Mutating a nanobody against a Planococcus peroxiredoxin

A phenylalanine on a helix, with a glutamate and a glutamine close by, marks the nanobody's site on the target, a peroxiredoxin family protein from a Planococcus species. All structures and effects described here are a model's predictions and remain unverified by experiment.

Target sequence: MFFRGSWCSACIKALKDLESNKTYFTGENIRLIAISTDMLADLKKMSDKLQLSFPVLADENQEFLKQYGVYLHGEESPYEDTGIHGEPAYFLMDENGELLYQQRQTSPYGRPSADELQQIIRFIKKKLQTV

Starting nanobody: QVKLEESGGGSVQAGGSLRLSCAASGHLSEYYLMGWFRQVPGKEREGVARILVGYGIPWYADSVRDRFTISQDNAKNTVYLQMNSLKLEDTAIYYCTLRMLSTAGDEDDYDVWGQGTQVTVSS

In silico complex, binder last:
Amino acid sequence: MFFRGSWCSACIKALKDLESNKTYFTGENIRLIAISTDMLADLKKMSDKLQLSFPVLADENQEFLKQYGVYLHGEESPYEDTGIHGEPAYFLMDENGELLYQQRQTSPYGRPSADELQQIIRFIKKKLQTV
Amino acid sequence: QVKLEESGGGSVQAGGSLRLSCAASGHLSEYYLMGWFRQVPGKEREGVARILVGYGIPWYADSVRDRFTISQDNAKNTVYLQMNSLKLEDTAIYYCTLRMLSTAGDEDDYDVWGQGTQVTVSS
Repeated sequence: MFFRGSWCSACIKALKDLESNKTYFTGENIRLIAISTDMLADLKKMSDKLQLSFPVLADENQEFLKQYGVYLHGEESPYEDTGIHGEPAYFLMDENGELLYQQRQTSPYGRPSADELQQIIRFIKKKLQTV
Repeated sequence: QVKLEESGGGSVQAGGSLRLSCAASGHLSEYYLMGWFRQVPGKEREGVARILVGYGIPWYADSVRDRFTISQDNAKNTVYLQMNSLKLEDTAIYYCTLRMLSTAGDEDDYDVWGQGTQVTVSS
């Protein structure tokens, strides 16, 4: 999961929602990682405060953000919103790196909830089993 | 502390291939980001390729995409950079890097850098 930064309350809610549902993801052999262009120290403080059981990657150079085509809010964006940062995105990949699901957005709102992600994962896994 | 043992490199003609290796030793977390930066003298360091160890997710700079392949050997805590179709502009010092990833309550994330390995591509 890509997110805006440790300063974003909507992102904190999304991270808590994933953490509250960790037993589901573990039970489906899904490894969570969160990625942000925010500073390493701020992401560490956030992770400690939220007690996240999954790692948080500081993508300070925007390398993973750019490779996955995650929206970068900045000077060319239609409005000012807390400087330069990535916007939320979700990627589900198999063990071979094949993309199974993606969702990308240009705004802090409109994320899939963990319950919606469960529905998506159940659908995909059922389809993979019938092949 | 985590230490990086770099190997590979050297000189090759344009169009040739080289393979870099970097072995991590010491106290490693389950998840870490490992790979290479390169530096041409007088220029800034640039990322070449990195892999999220434990997830198997690679990243490549645009200039090396489709020519270089990063891979991991989890049993040896080692990553490899296969460099194919080498060009004159690939001549640089290649630095192995490692960033440890942690969960809440662990030590802070930090970067480890290797000593660097010269790669020279000649015509």

Numbering is sequential along each chain, with no antibody scheme. Initially, the binder's CDR2 lies against the target's R31–I33 stretch and the helix bearing E63, F64 and Q67, while CDR3 runs along target residues from L40 to E60. Each round mutates the template, the best binder so far.

The R50H/D109I variant is set against the starting template, and its predicted binding is indistinguishable. In CDR2, H50 gives up the salt bridge to target E63, while in CDR3, I109 keeps its contact with target L40 and adds K44. The changes may offset each other, or both may matter little. Neither is retained.

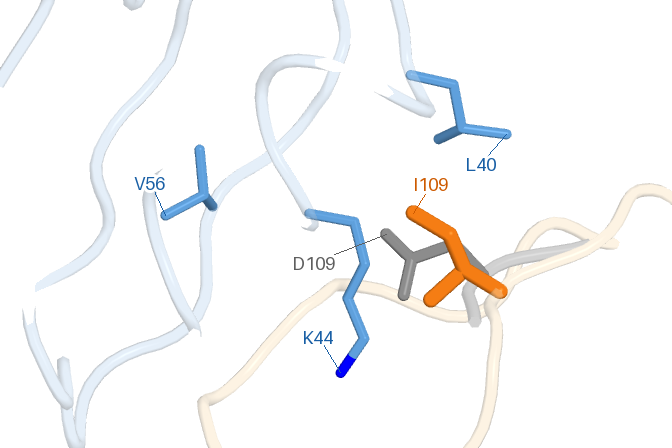
D109I with target L40, K44 and V56; in close-ups, the old side chain is gray, the new one orange and the target blue. Only one of the repeated predictions is pictured each time, with dashes for its possible hydrogen bonds; a bond that most other predictions lack is treated as absent in the text.

Should the binder carry R50K/Y55T, its affinity is expected to fall. K50 preserves the salt bridge, so suspicion falls on CDR2 position 55. Tyrosine there rests against target R31, L32 and I33 and hydrogen-bonds to the L32 backbone, whereas the short threonine makes no lasting contact. The template stands.

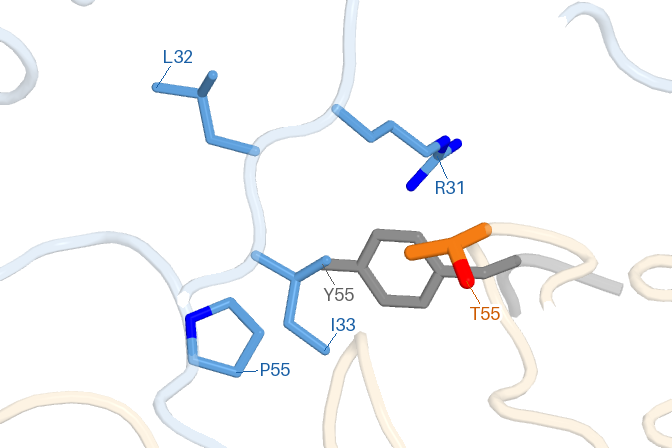
Y55T with target R31, L32, I33 and P55.

With I57M, modelled binding comes out stronger. Isoleucine at this CDR2 position packs only against target Y68, but methionine also reaches F2, I35 and M93. Its longer, flexible side chain probably fits this hydrophobic cluster better than a branched one. I57M enters the template.

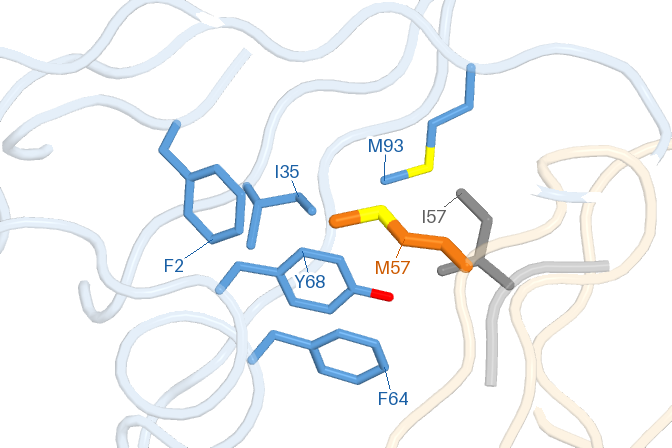
I57M with target F2, I35, F64, Y68 and M93.

Once T103V is introduced, the binder is predicted to bind as before. Valine has threonine's shape and repeats its CDR3 contacts, packing against target S53, F54 and P55 and forming a backbone hydrogen bond to K44. The hydroxyl appears dispensable, but T103 stays.

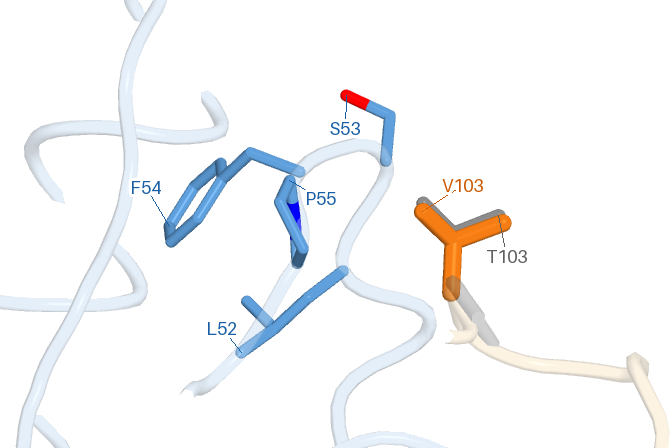
T103V with target L52, S53, F54 and P55.

Carrying G105S, the binder binds worse than the template in the model. Serine touches target K44 but loses glycine's backbone hydrogen bond to D48, and neighboring CDR3 residues shed contacts with target K44, Q51 and P55. The loop may need glycine's small size or backbone freedom here, and G105 is kept.

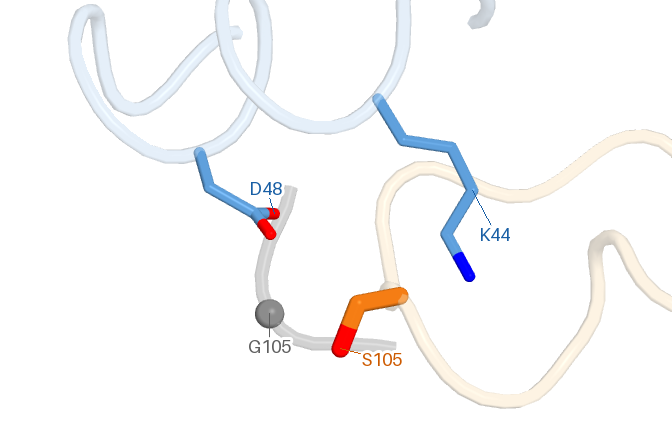
G105S with target K44 and D48, the old binder overlaid on the new pose.

The L52I/G56Y variant proves indistinguishable from the template in computed binding. In CDR2, I52 meets the same target residues as leucine: I33, L57 and F64. Y56 gains a contact with target E95, while the binder's M57 loses target M93. The pair is set aside.

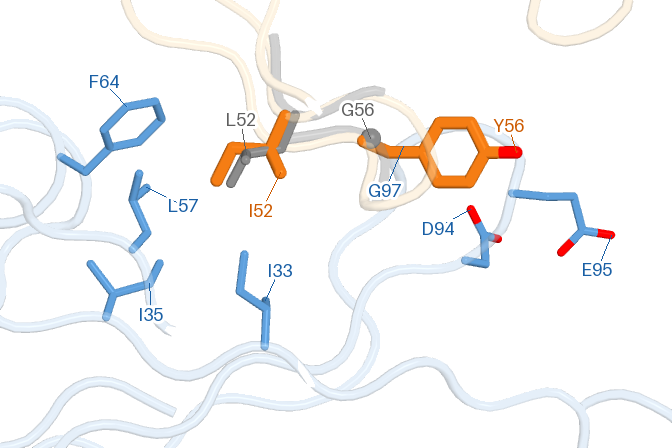
L52I/G56Y with target I33, L57, F64 and E95.

Should the binder carry Y55R/G56Q, its predicted affinity falls sharply. R55 hydrogen-bonds to the target backbone, but it abandons the packing on L32 and I33 and brings a positive charge close to target R31. Repulsion and lost packing plausibly outweigh the new contacts of Q56 with target N96 and G97, although the mutations are not separated. Both are dropped.

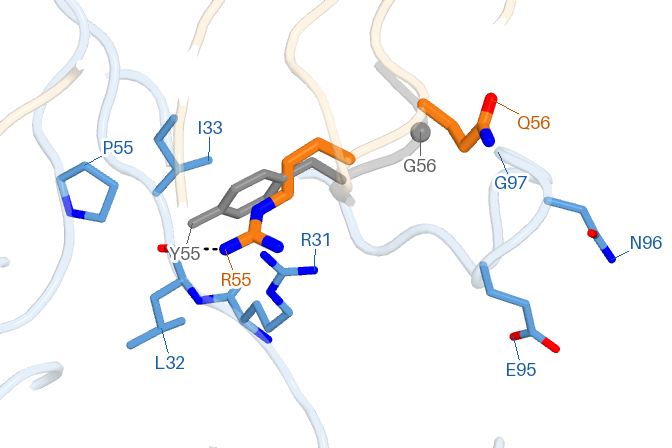
Y55R/G56Q with target R31, L32, I33, N96 and G97.

With P58Y/A104G, binding is predicted to be stronger. In CDR3, G104 trades alanine's packing on target Q51 and L52 for a backbone hydrogen bond to S47, keeping the one to L52. In CDR2, position 58 retains its backbone bond to target Y68 but loses Q67, and the binder's R50 now packs against target E63 and F64. Either mutation could be responsible, and both join the template.

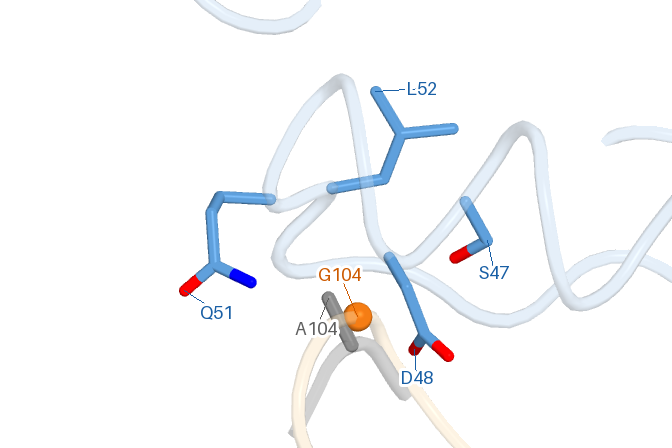
A104G with target S47, D48, Q51 and L52.

Once Y58M/L101F is introduced, the modelled binder holds the target far more loosely. M58 keeps the backbone bond to target Y68. In CDR3, F101 retains target L57 but loses P55, and the binder's L52 slips off target I33. The rigid ring may fit poorly, though methionine could contribute. The template is unchanged.

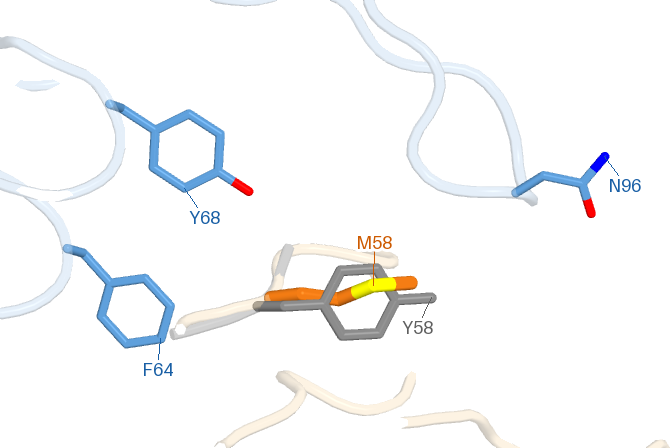
Y58M with target F64, Y68 and N96.

Carrying S102M/G104F, the binder is expected to bind like the template. M102 forfeits serine's hydrogen bond to target K44. F104 loses the bond to target S47 but keeps that to L52 and packs along Q51, L52 and S53, perhaps compensating. Position 104 evidently has room for a ring, but neither mutation is kept.

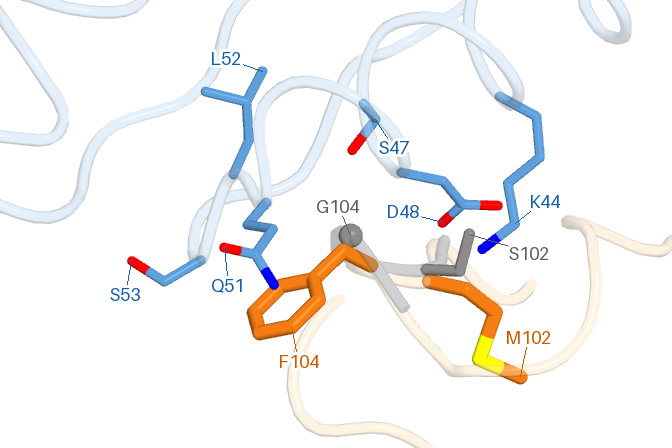
S102M/G104F with target K44, S47, Q51, L52 and S53.

The W59R/T103N variant is compared with the template, and its predicted binding is far inferior. In CDR2, R59 still touches target E63 and F64 and adds a salt bridge to E63, but lacks tryptophan's broad ring. N103 keeps only target S53, losing F54, P55 and the backbone bond to K44. Either loss could account for the drop, and both mutations are discarded.

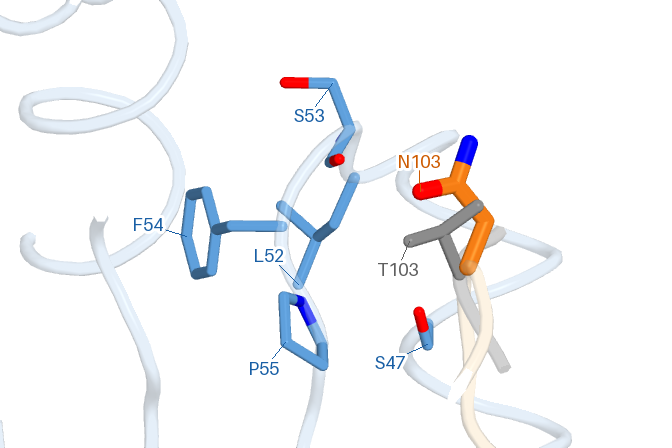
T103N with target S47, S53, F54 and P55.

Should the binder carry Y58R/D106Q, its computed affinity holds steady. R58 keeps the backbone bond to target Y68 and adds one to Q67, while Q106 in CDR3 preserves the backbone bond to target K44. Main-chain bonding may explain the tolerance of these side chains. The template stays.

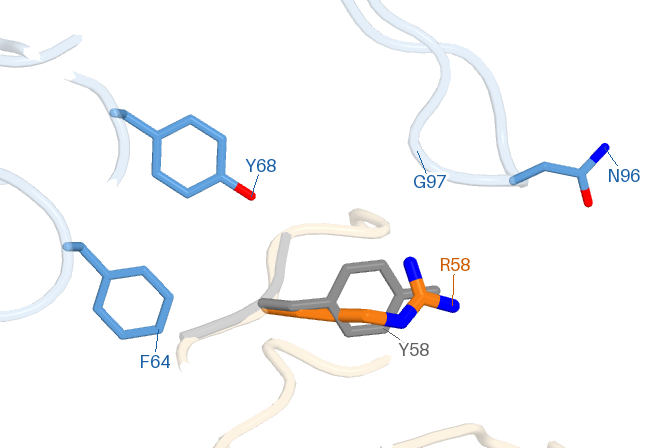
Y58R with target F64, Y68, N96 and G97.

With Y55S/G105E, modelled binding comes out much weaker. S55 leaves the target's R31–I33 stretch and only grazes M93, D94 and G97. E105 loses the backbone bond to target D48, whose negative charge may also repel it. Both losses echo earlier rounds, and neither mutation advances.

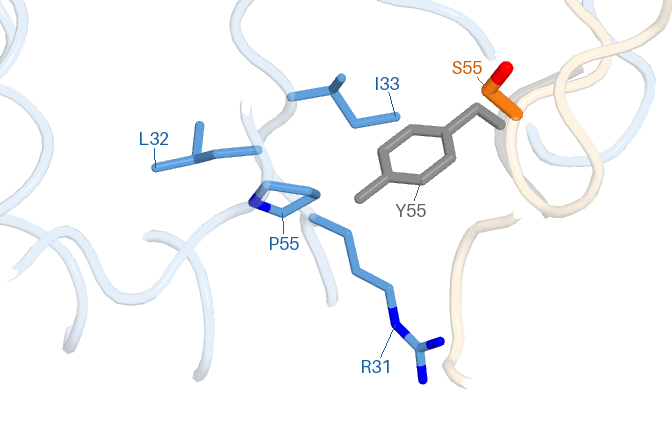
Y55S with target R31, L32, I33 and P55.

Once Y58R/D109L is introduced, the binder is predicted to bind more loosely. R58 again bonds to target Q67 and Y68. L109 touches target L40 and K44, but the binder's T103 loses its backbone bond to K44. Since I109 made the same contacts in a neutral variant, the cause is unclear. The pair is rejected.

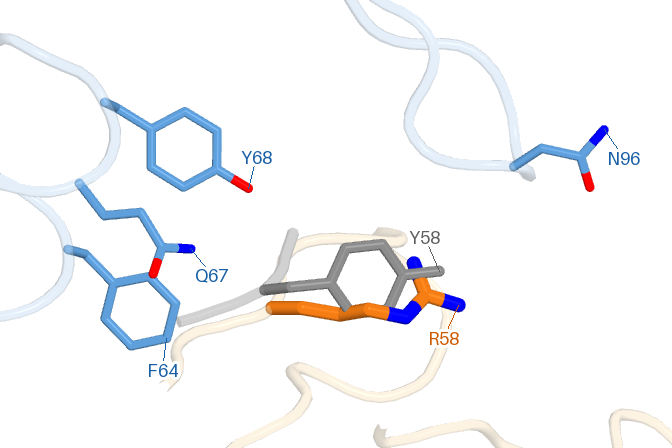
Y58R with target F64, Q67, Y68 and N96.

Carrying R50A/Y55W, the binder binds like the template in the model. A50 loses all steady contact, including the salt bridge to target E63. W55 lacks tyrosine's hydrogen bond but still covers target R31, L32 and I33. This suggests that aromatic packing matters more than either polar interaction. The template is retained.

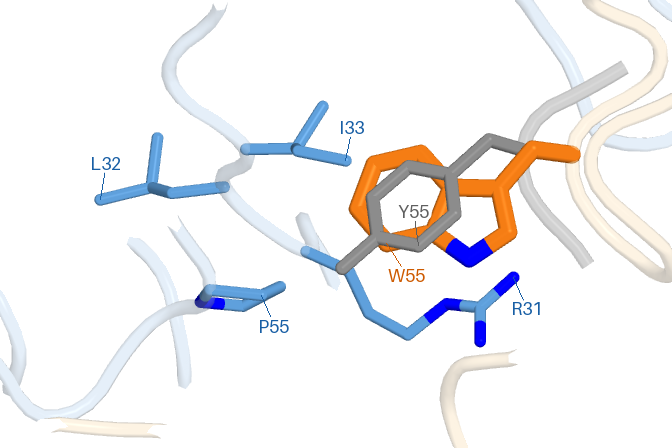
Y55W with target R31, L32, I33 and P55.

The L52I/D106T variant is set against the template, and its predicted binding is superior. I52 adds target L57 to the I33 and F64 that leucine touches in this template. T106 keeps the backbone bond to target K44 and removes a negative charge from the stretch of loop that meets D48. L52I was neutral alongside G56Y, so the gain cannot be assigned to either mutation. Both enter the template.

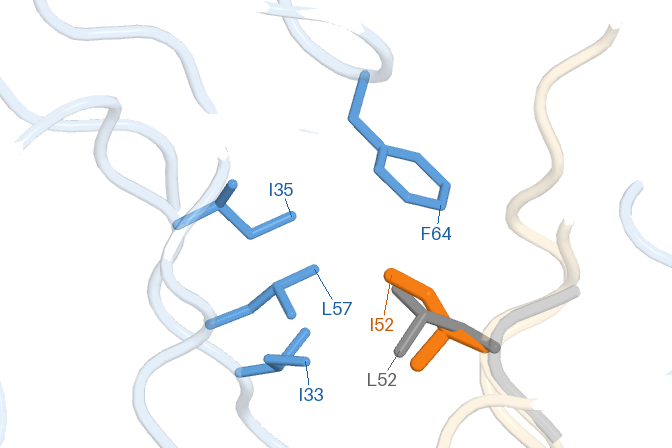
L52I with target I33, I35, L57 and F64.

Should the binder carry Y58R/E107P, its affinity is expected to hold steady. R58 repeats the backbone bond to target Y68, and CDR3 position 107 only brushes target K44 as either glutamate or proline. Neither side chain seems to contribute much, and neither mutation is kept.

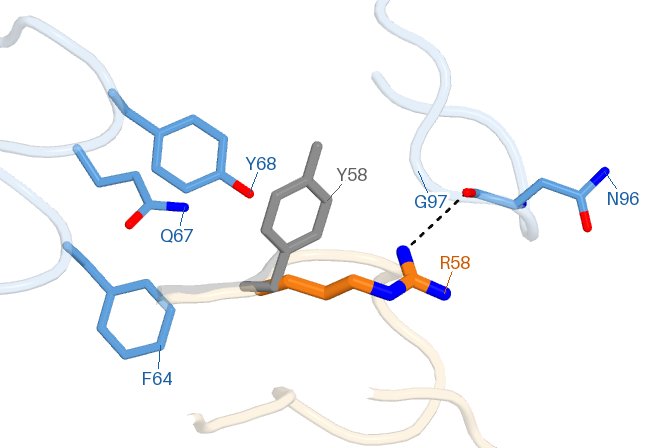
Y58R with target F64, Q67, Y68, N96 and G97.

The best design overall carries L52I/I57M/P58Y/A104G/D106T. It is predicted to bind far better than the starting nanobody, with a confidently modelled interface.

Final nanobody: QVKLEESGGGSVQAGGSLRLSCAASGHLSEYYLMGWFRQVPGKEREGVARIIVGYGMYWYADSVRDRFTISQDNAKNTVYLQMNSLKLEDTAIYYCTLRMLSTGGTEDDYDVWGQGTQVTVSS

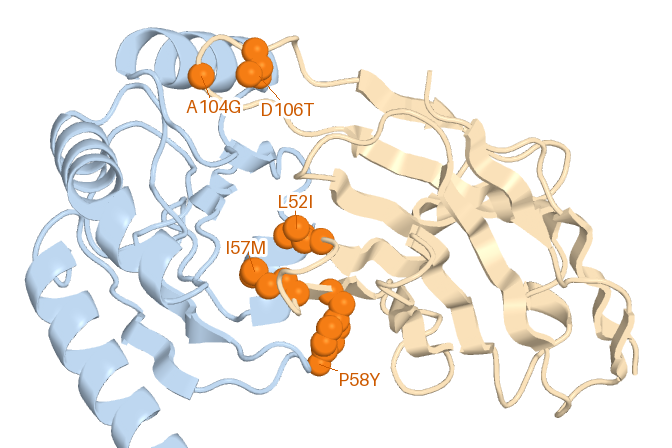
The final complex, with the target pale blue, the binder pale orange and side chains that differ from the start as orange spheres.

For this target, the predictions favor hydrophobic packing from CDR2. Binder position 57 prefers methionine, which reaches target F2, I35 and Y68. Position 55 appears to need an aromatic ring over target R31–I33, and position 52 suits isoleucine or leucine against target I33 and F64. W59, on target E63 and F64, is best kept, whereas the R50 salt bridge seems expendable.

In CDR3, the predictions favor preserving backbone hydrogen bonds to target K44, D48 and L52, with glycine at binder position 105 and a small branched residue, threonine or valine, at 103. Positions 104 and 106 are more permissive, with glycine and threonine in the best design. The model argues against small or positive residues at 55 and against serine or glutamate at 105. W59R, L101F and T103N also warrant caution, although each appears only in a paired mutation.